A nanobody on the TatB strand edge: what each side chain does

One glutamate gives this site its character. It lies in a strand of the target, just before two threonines, and the starting binder meets it with a lysine, a tyrosine, a serine and an alanine. The target is annotated as preprotein translocase subunit TatB, from Bacteria; the binder is a nanobody, a single antibody domain that reaches its target mostly through three loops, CDR1 to CDR3. Every structure and every binding outcome described here was computed, and nothing was measured. Residues are numbered sequentially along each chain.

Target sequence: MKFNKNDDGTYELDVTGYVCPHPQLYTLKCMEKLKDGMIMDVLIDNPSSVESVTQACNGKGYEILETTNPKSGVTALKIQK

Starting binder sequence: QVQLQESGGGLEQPGGSLRLSCATSGVTVSEYAMGWYRQAPGKQRELVATFGRTGKRGYADFVEGRFTISRDNAKNTVYLQMNGLRPEDTAVYYCHAALLLPRTFESLKYWGQGTQVTVSS

A model of the two together, with the target as the first chain:
Amino acid sequence: MKFNKNDDGTYELDVTGYVCPHPQLYTLKCMEKLKDGMIMDVLIDNPSSVESVTQACNGKGYEILETTNPKSGVTALKIQK
Amino acid sequence: QVQLQESGGGLEQPGGSLRLSCATSGVTVSEYAMGWYRQAPGKQRELVATFGRTGKRGYADFVEGRFTISRDNAKNTVYLQMNGLRPEDTAVYYCHAALLLPRTFESLKYWGQGTQVTVSS
């Protein structure tokens, strides 16, 4: 997995190539490092992982602002702490 | 039918202020993740500020405390108060609304037409 800070101060976490439970675990771990209000895009290429990451975020009170599809087979969740 | 209409842009001097408004119809602003983006000539559209459905606010690093996003649910309107304007803030500013569809994990997204902000150098 790749975790980077973008030029605008948002974050990106690439968990493509991973399967349950790693996408949700990495997402929660990285979100814990962020300050309130910070935004991270999580890139996921497994539909069941999109669901599990969404449920994990809901359970922590992190809001998913939107989703995008930056390329075929990849869903990006824009998550706010 | 959803419409997002920005207003309040214009020409300002460095250090000046503008207040952008995004009047919405066809959505209830409290049910959407609202945001402001900007695009300068020859550049990619970039996030300026977000106002989540939960009321949490987020800002890009370049804002540096100068801009404030707010939401008025009664007027169905989102604002961006821009203070301490700089020439690099020159761009078209767009209002954005997104609603995550929980069943499909897709988002409904709407963009305004944009309002020009120009800060003289």
């Amino acid at each position: 997995m790749k975790f980077n800070k973008n030029d605008d101060g948002t974050y990106e976490l690439d968990v493509t190539g991973y399967v349950c439970p790693h996408p949700q675990l990495y997402t929660l771990k990285c979100m814990e490092k962020l300050k309130d209000g910070m935004i991270m895009d999580v890139l996921i290429d497994n539909p069941s992982s999109v669901e599990s990451v969404t449920q994990a975020c809901n359970g922590k009170g992190y809001e998913i602002l939107e989703t995008t599809n930056p390329k075929s087979g990849v869903t990006a969740l824009k998550i706010q702490k | 039918q959803v419409q997002l209409q920005e207003s309040g842009g214009g020409l300002e001097q460095p250090g000046g202020s503008l207040r952008l408004s995004c009047a919405t119809s066809g959505v209830t602003v409290s049910e959407y993740a609202m945001g402001w983006y900007r695009q300068a000539p020859g550049k990619q559209r970039e996030l300026v500020a977000t106002f989540g459905r939960t009321g949490k606010r987020g800002y890009a690093d370049f804002v540096e405390g100068r801009f404030t996003i707010s939401r008025d649910n009664a007027k169905n309107t989102v604002y961006l108060q821009m203070n301490g304007l700089r020439p690099e803030d020159t761009a078209v500013y767009y209002c954005h609304a997104a609603l995550l569809l929980p069943r499909t994990f897709e988002s409904l997204k709407y963009w305004g037409q944009g309002t020009q902000v120009t800060v003289s150098s």

The glutamate is target E66. Binder K109, in CDR3, formed a salt bridge with it, and binder Y37 hydrogen-bonded to it. Nearby, CDR3 residues L100 and F105 covered target I64 and the helix residues V50, E51 and T54. CDR2 ran along the other side of the site: binder T50 touched target I39 and L65, R53 and T54 met E63, and K56 lay against K81. Each mutant below was compared with the parent sequence, meaning the best design so far.

The L100E, F105Y form of the binder was predicted to grip the target less tightly. L100 had packed on target I64; E100 kept that contact and added hydrogen bonds to T67. Y105 still packed on V50 and E51, but lost T54 and its backbone hydrogen bond to T67. Binder Y37 also let go of E66. Placing a negative charge near acidic E66 may have contributed, though the two edits were not separated. The parent sequence stayed.

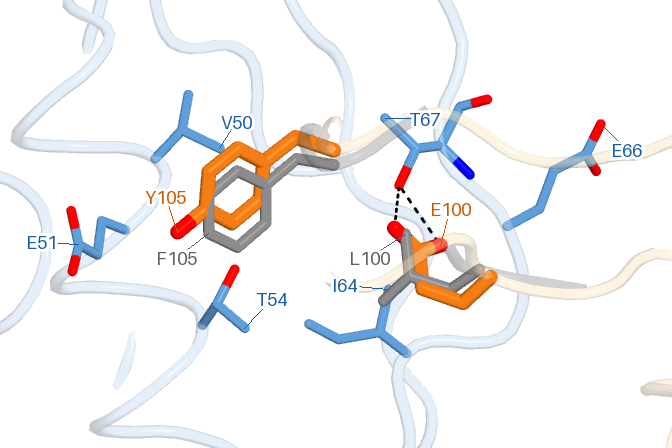
L100E and F105Y beside target V50, E51, T54, I64, E66 and T67, with old side chains gray, new ones orange and target residues blue. Dashes in these pictures mark polar contacts in a single prediction; some don't hold up in repeat predictions, and the text doesn't count them.

Mutant K56D, F105Y; target binding was predicted to diminish greatly. K56 had packed on target K81 and hydrogen-bonded to its backbone, while F105 had covered the V50, E51 and T54 patch. The model gave no trustworthy placement for the mutant, so contacts cannot explain the drop. Reversing the charge at 56 is one suspect. The parent sequence was unchanged.

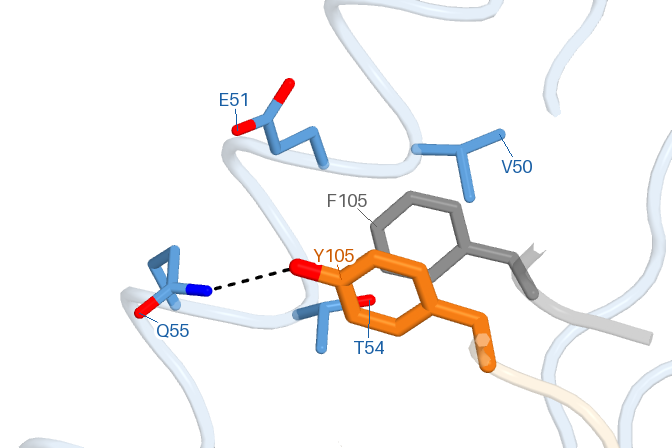
F105Y beside target V50, E51, T54 and Q55.

I'd call R57G, G58Q a clear loser for binding the target, by prediction. Both CDR2 residues had made only marginal contact with target G37 and Q80. The edits removed a positive charge at 57 and put a larger polar side chain at 58. Again the mutant could not be placed reliably, and the contacts leave the large loss unexplained. Neither edit was kept.

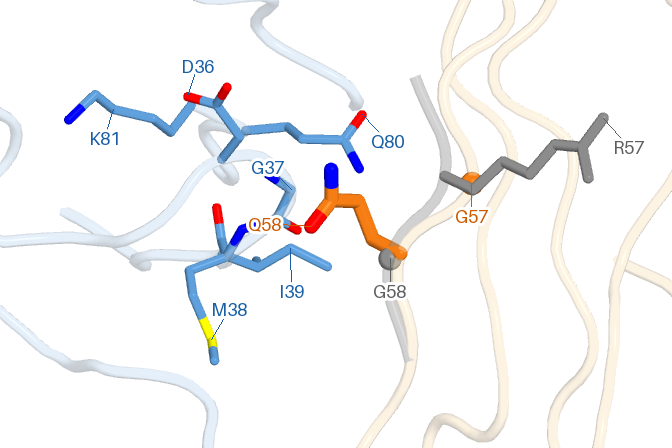
R57G and G58Q, laid onto the parent sequence's pose, near target D36, G37, M38, I39, Q80 and K81.

The T50V, G52P form of the binder was predicted to grip the target less tightly. T50 had touched target I39 and L65 and hydrogen-bonded to Q80. V50 kept only L65; valine has no hydroxyl, which probably explains the missing hydrogen bond. P52 gained packing on Q80, and binder K56 exchanged its K81 contacts for a salt bridge with target D36. These gains did not offset the predicted loss, and the parent sequence stayed.

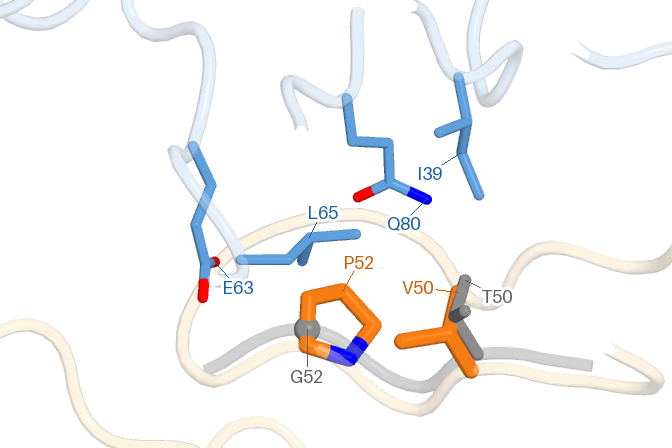
T50V and G52P beside target I39, E63, L65 and Q80.

Mutant G52I, L100F; target binding was predicted to diminish. I52 packed on target E63 and L65, where glycine had barely reached, and F100 spread from I64 onto T54 and T67. Elsewhere, binder T50 lost its packing on I39 and L65, Y37 lost E66, and binder E46 came close to target D8, which has the same charge. Those side effects probably outweighed the new packing, but the pair does not show which edit caused them. Neither was carried forward.

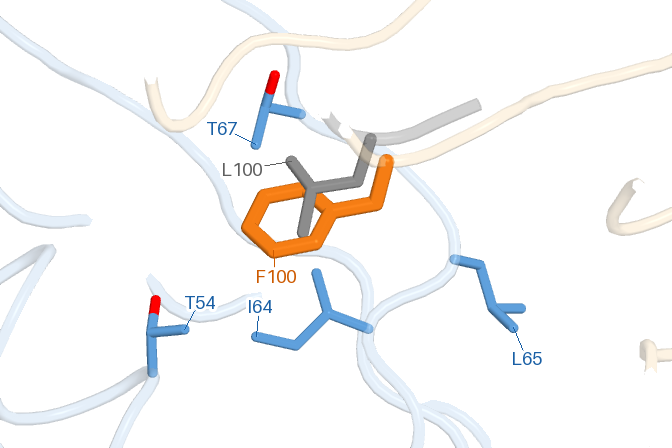
L100F beside target T54, I64, L65 and T67.

I'd call T50Y, K56G a loser for binding the target, by prediction. Y50 packed on target I39, L65 and K78 and hydrogen-bonded to E66, but binder Y37 lost its own bond to E66. G56 gave up the lysine's packing on K81 and its hydrogen bond to that residue's backbone. The missing lysine side chain may account for part of the loss. The parent sequence held.

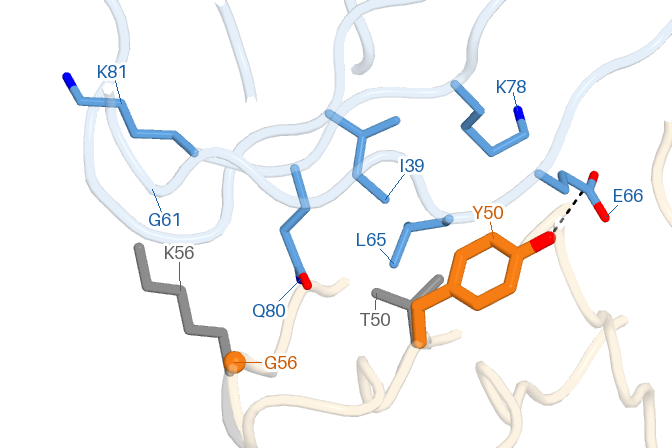
T50Y and K56G beside target I39, G61, L65, E66, K78, Q80 and K81.

The L100F, F105Y form of the binder was predicted to grip the target more tightly. F100 kept I64 and added packing on target T54 and T67. Y105 retained everything F105 had: V50, E51, T54 and the backbone hydrogen bond to T67. Binder K109 now also packed on E66, and K56 gained a backbone hydrogen bond to Q80. The broader aromatic surface at 100 is a reasonable explanation, though the edits arrived together. Both entered the parent sequence.

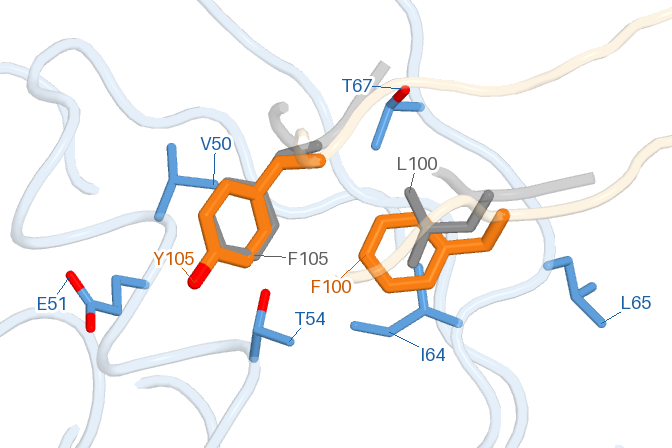
L100F and F105Y beside target V50, E51, T54, I64, L65 and T67.

Mutant G52P, R57L; target binding was predicted to diminish. P52 packed on target Q80, while L57 stayed as marginal to G37 and Q80 as the arginine had been. The only recorded loss was binder A60's packing on D8. That is thin evidence for the result, so its cause remains open. The parent sequence kept G52 and R57.

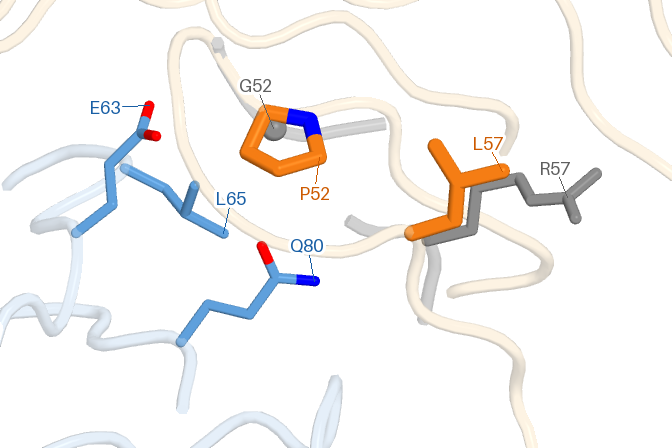
G52P and R57L near target E63, L65 and Q80.

I'd call F100L, Y105L a heavy loser for binding the target, by prediction. L100, the starting residue, touched only I64, giving up T54 and T67. L105 kept T54 and the backbone hydrogen bond to T67 but lost V50 and E51. Replacing two aromatic rings with smaller side chains probably cost packing across this patch. F100 and Y105 stayed.

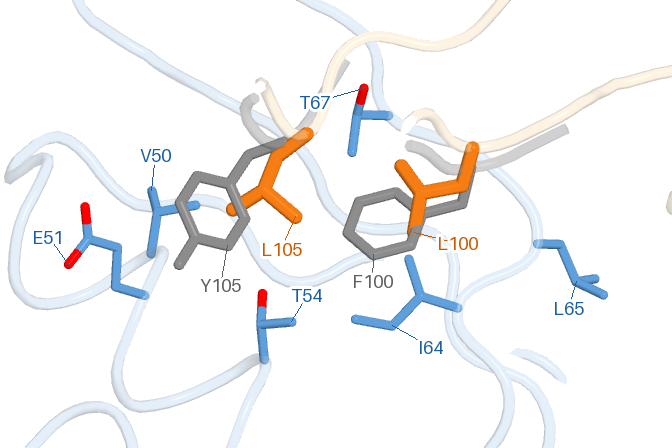
F100L and Y105L beside target V50, E51, T54, I64, L65 and T67.

The T54V, G58H form of the binder was predicted to grip the target more tightly. V54 kept the backbone hydrogen bond to target E63 but lost the threonine's packing there. H58 packed on M38 and I39, which glycine had not done, and binder K56 gained a salt bridge with D36. Some contacts disappeared, including the T50 hydrogen bond to Q80. The added surface at 58 probably helped, but its share cannot be separated from that of V54. Both edits joined the parent sequence.

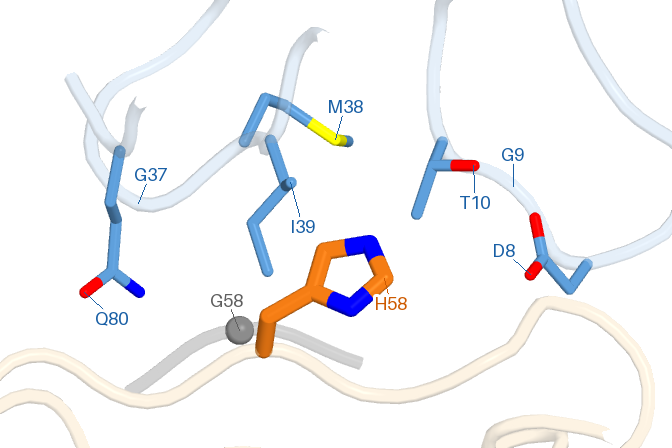
G58H beside target D8, G9, T10, G37, M38, I39 and Q80.

Mutant H58L, H96R; target binding was predicted to diminish greatly. H58 had packed on target M38 and I39, while H96 had sat at the margin of E66. The mutant had no dependable predicted placement, so the contacts cannot show which edit did the damage. Both histidines remained.

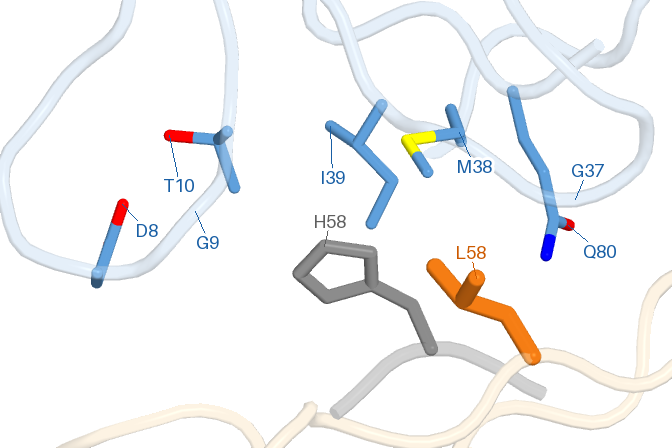
H58L near target D8, G9, T10, G37, M38, I39 and Q80.

I'd call T50F, H58R a heavy loser for binding the target, by prediction. F50 kept I39 and added target L65 and K78. R58 hydrogen-bonded to the backbone of D8 and G9 and packed on G9 and I39, but no longer on M38. Meanwhile binder K56 lost its packing and salt bridge with D36. Losing that charge pairing may have mattered more than the added contacts. The parent sequence stayed.

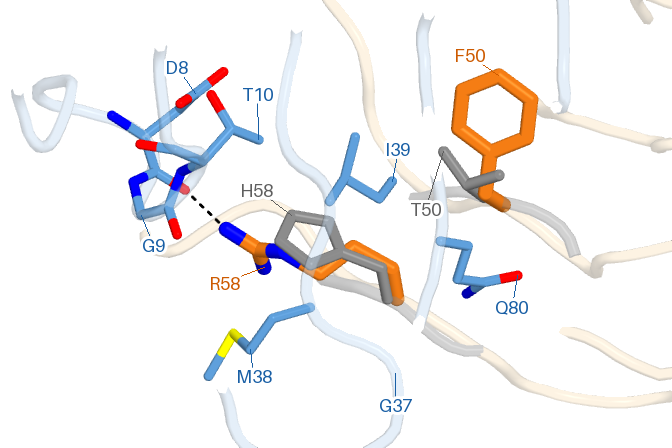
T50F and H58R beside target D8, G9, T10, G37, M38, I39 and Q80.

The R53Y, K109L form of the binder was predicted to grip the target far less tightly. By this stage R53 met target E63 through a backbone hydrogen bond, and K109 held E66 by salt bridge and packing while hydrogen-bonding to the backbone of T67. Leucine cannot form that salt bridge, a likely part of the loss. No reliable pose was available to test this, and R53Y was not judged alone. R53 and K109 were retained.

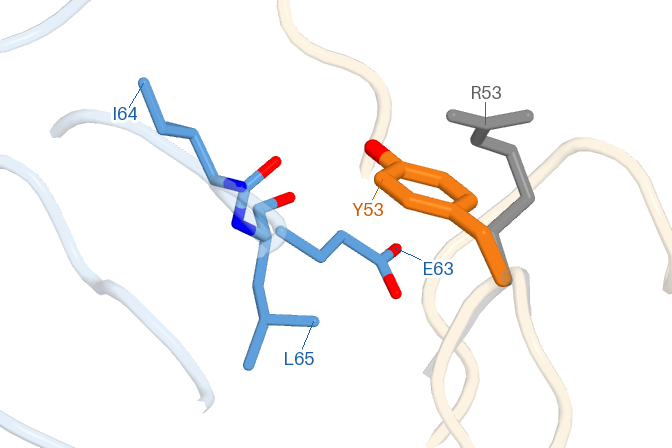
R53Y, laid onto the parent sequence's pose, near target E63, I64 and L65.

Mutant K56G, R57S; target binding was predicted to diminish. G56 kept the backbone hydrogen bond to target Q80 but lost the lysine's packing on D36 and K81, its salt bridge with D36 and its hydrogen bond to the backbone of K81. S57 was as marginal as R57. Losing the charged side chain at 56 is the likeliest reason. Neither edit was adopted.

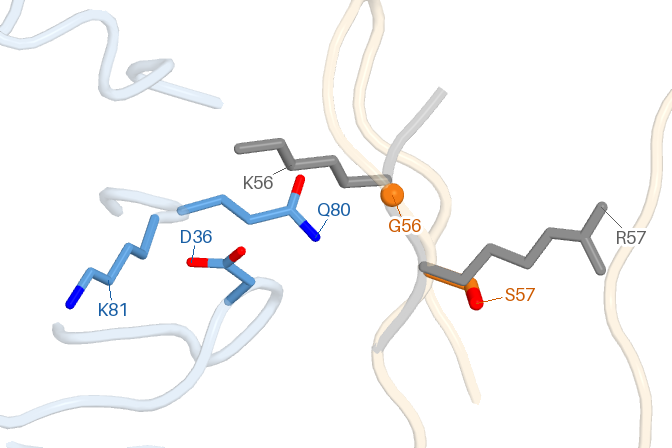
K56G and R57S near target D36, Q80 and K81.

I'd call F100N, Y105F a heavy loser for binding the target, by prediction. N100 hydrogen-bonded to target T67 and still touched I64, but no longer packed on T54 or T67. F105 kept V50, E51 and T54 yet lost its backbone hydrogen bond to T67, and binder S107 lost two of its bonds to T67. Replacing an aromatic side chain with a small polar one at 100 probably hurt. The parent sequence was unchanged.

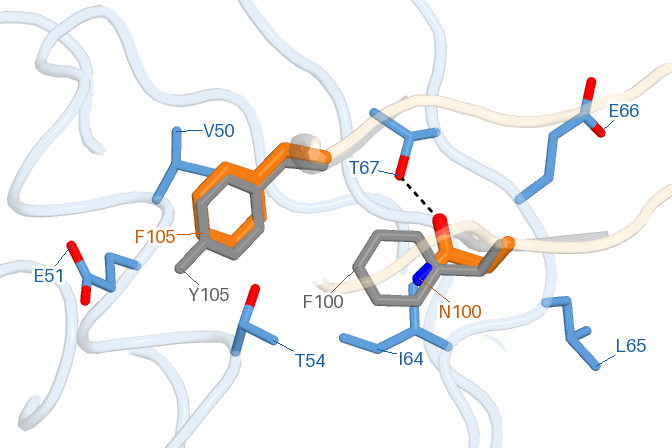
F100N and Y105F beside target V50, E51, T54, I64, L65, E66 and T67.

The A33F, Y105S form of the binder was predicted to grip the target less tightly. F33 kept L65 and added packing on target E66 and K78. S105 held its backbone hydrogen bond to T67 but lost all packing on V50, E51 and T54. A small serine cannot cover that patch as tyrosine did, a probable cost. A33 and Y105 stayed.

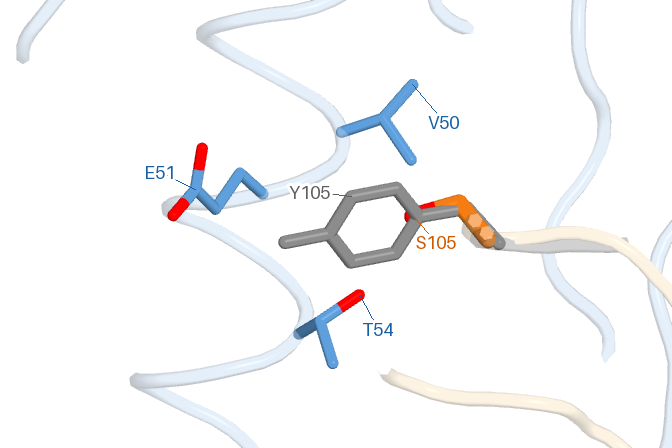
Y105S beside target V50, E51 and T54.

The overall best was therefore the parent sequence carrying L100F, F105Y, T54V and G58H. Its predicted binding was far better than that of the starting design.

Final binder sequence: QVQLQESGGGLEQPGGSLRLSCATSGVTVSEYAMGWYRQAPGKQRELVATFGRVGKRHYADFVEGRFTISRDNAKNTVYLQMNGLRPEDTAVYYCHAALFLPRTYESLKYWGQGTQVTVSS

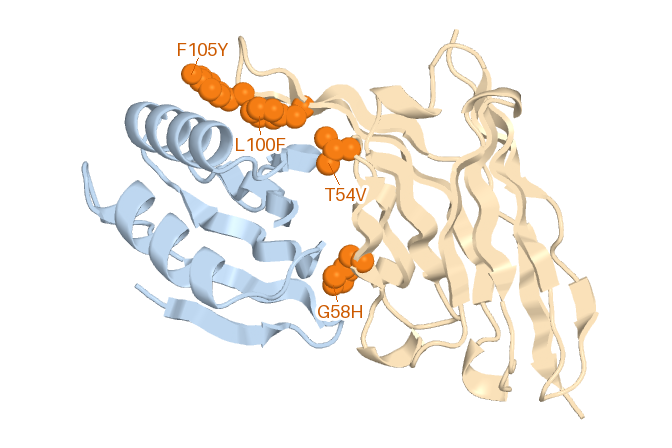
The whole final complex, with the target pale blue, the binder pale orange and the side chains that differ from the start shown as orange spheres.

What does this target want from a binder? Around E66, the predictions favor a positive side chain: K109 pairs with it, and the mutant carrying K109L fell sharply. S107 adds hydrogen bonds to T67, although it was never varied. Over I64, T54 and T67, they favor a broad aromatic at 100; leucine, asparagine and glutamate there all appeared in weaker mutants. Position 105 should cover V50, E51 and T54, which suits an aromatic. Tyrosine is in the best design, but its advantage over phenylalanine was never isolated.

Along CDR2, the predictions favor lysine at 56, near D36 and K81; both glycine and aspartate came with losses. Histidine at 58 suits M38 and I39, while glutamine, leucine and arginine all appeared in weaker pairs. Threonine at 50 and glycine at 52 look best left alone, since bulkier residues at either position never came with a gain, even when they added contacts. Valine at 54 is acceptable alongside H58, and R57 is worth keeping, though neither was tested alone. The broader caution is to avoid trading away the K56 and K109 charge pairings, or the aromatic cover at 100 and 105, for new contacts elsewhere. Because the edits came in pairs, these are preferences suggested by the predictions, not proven rules.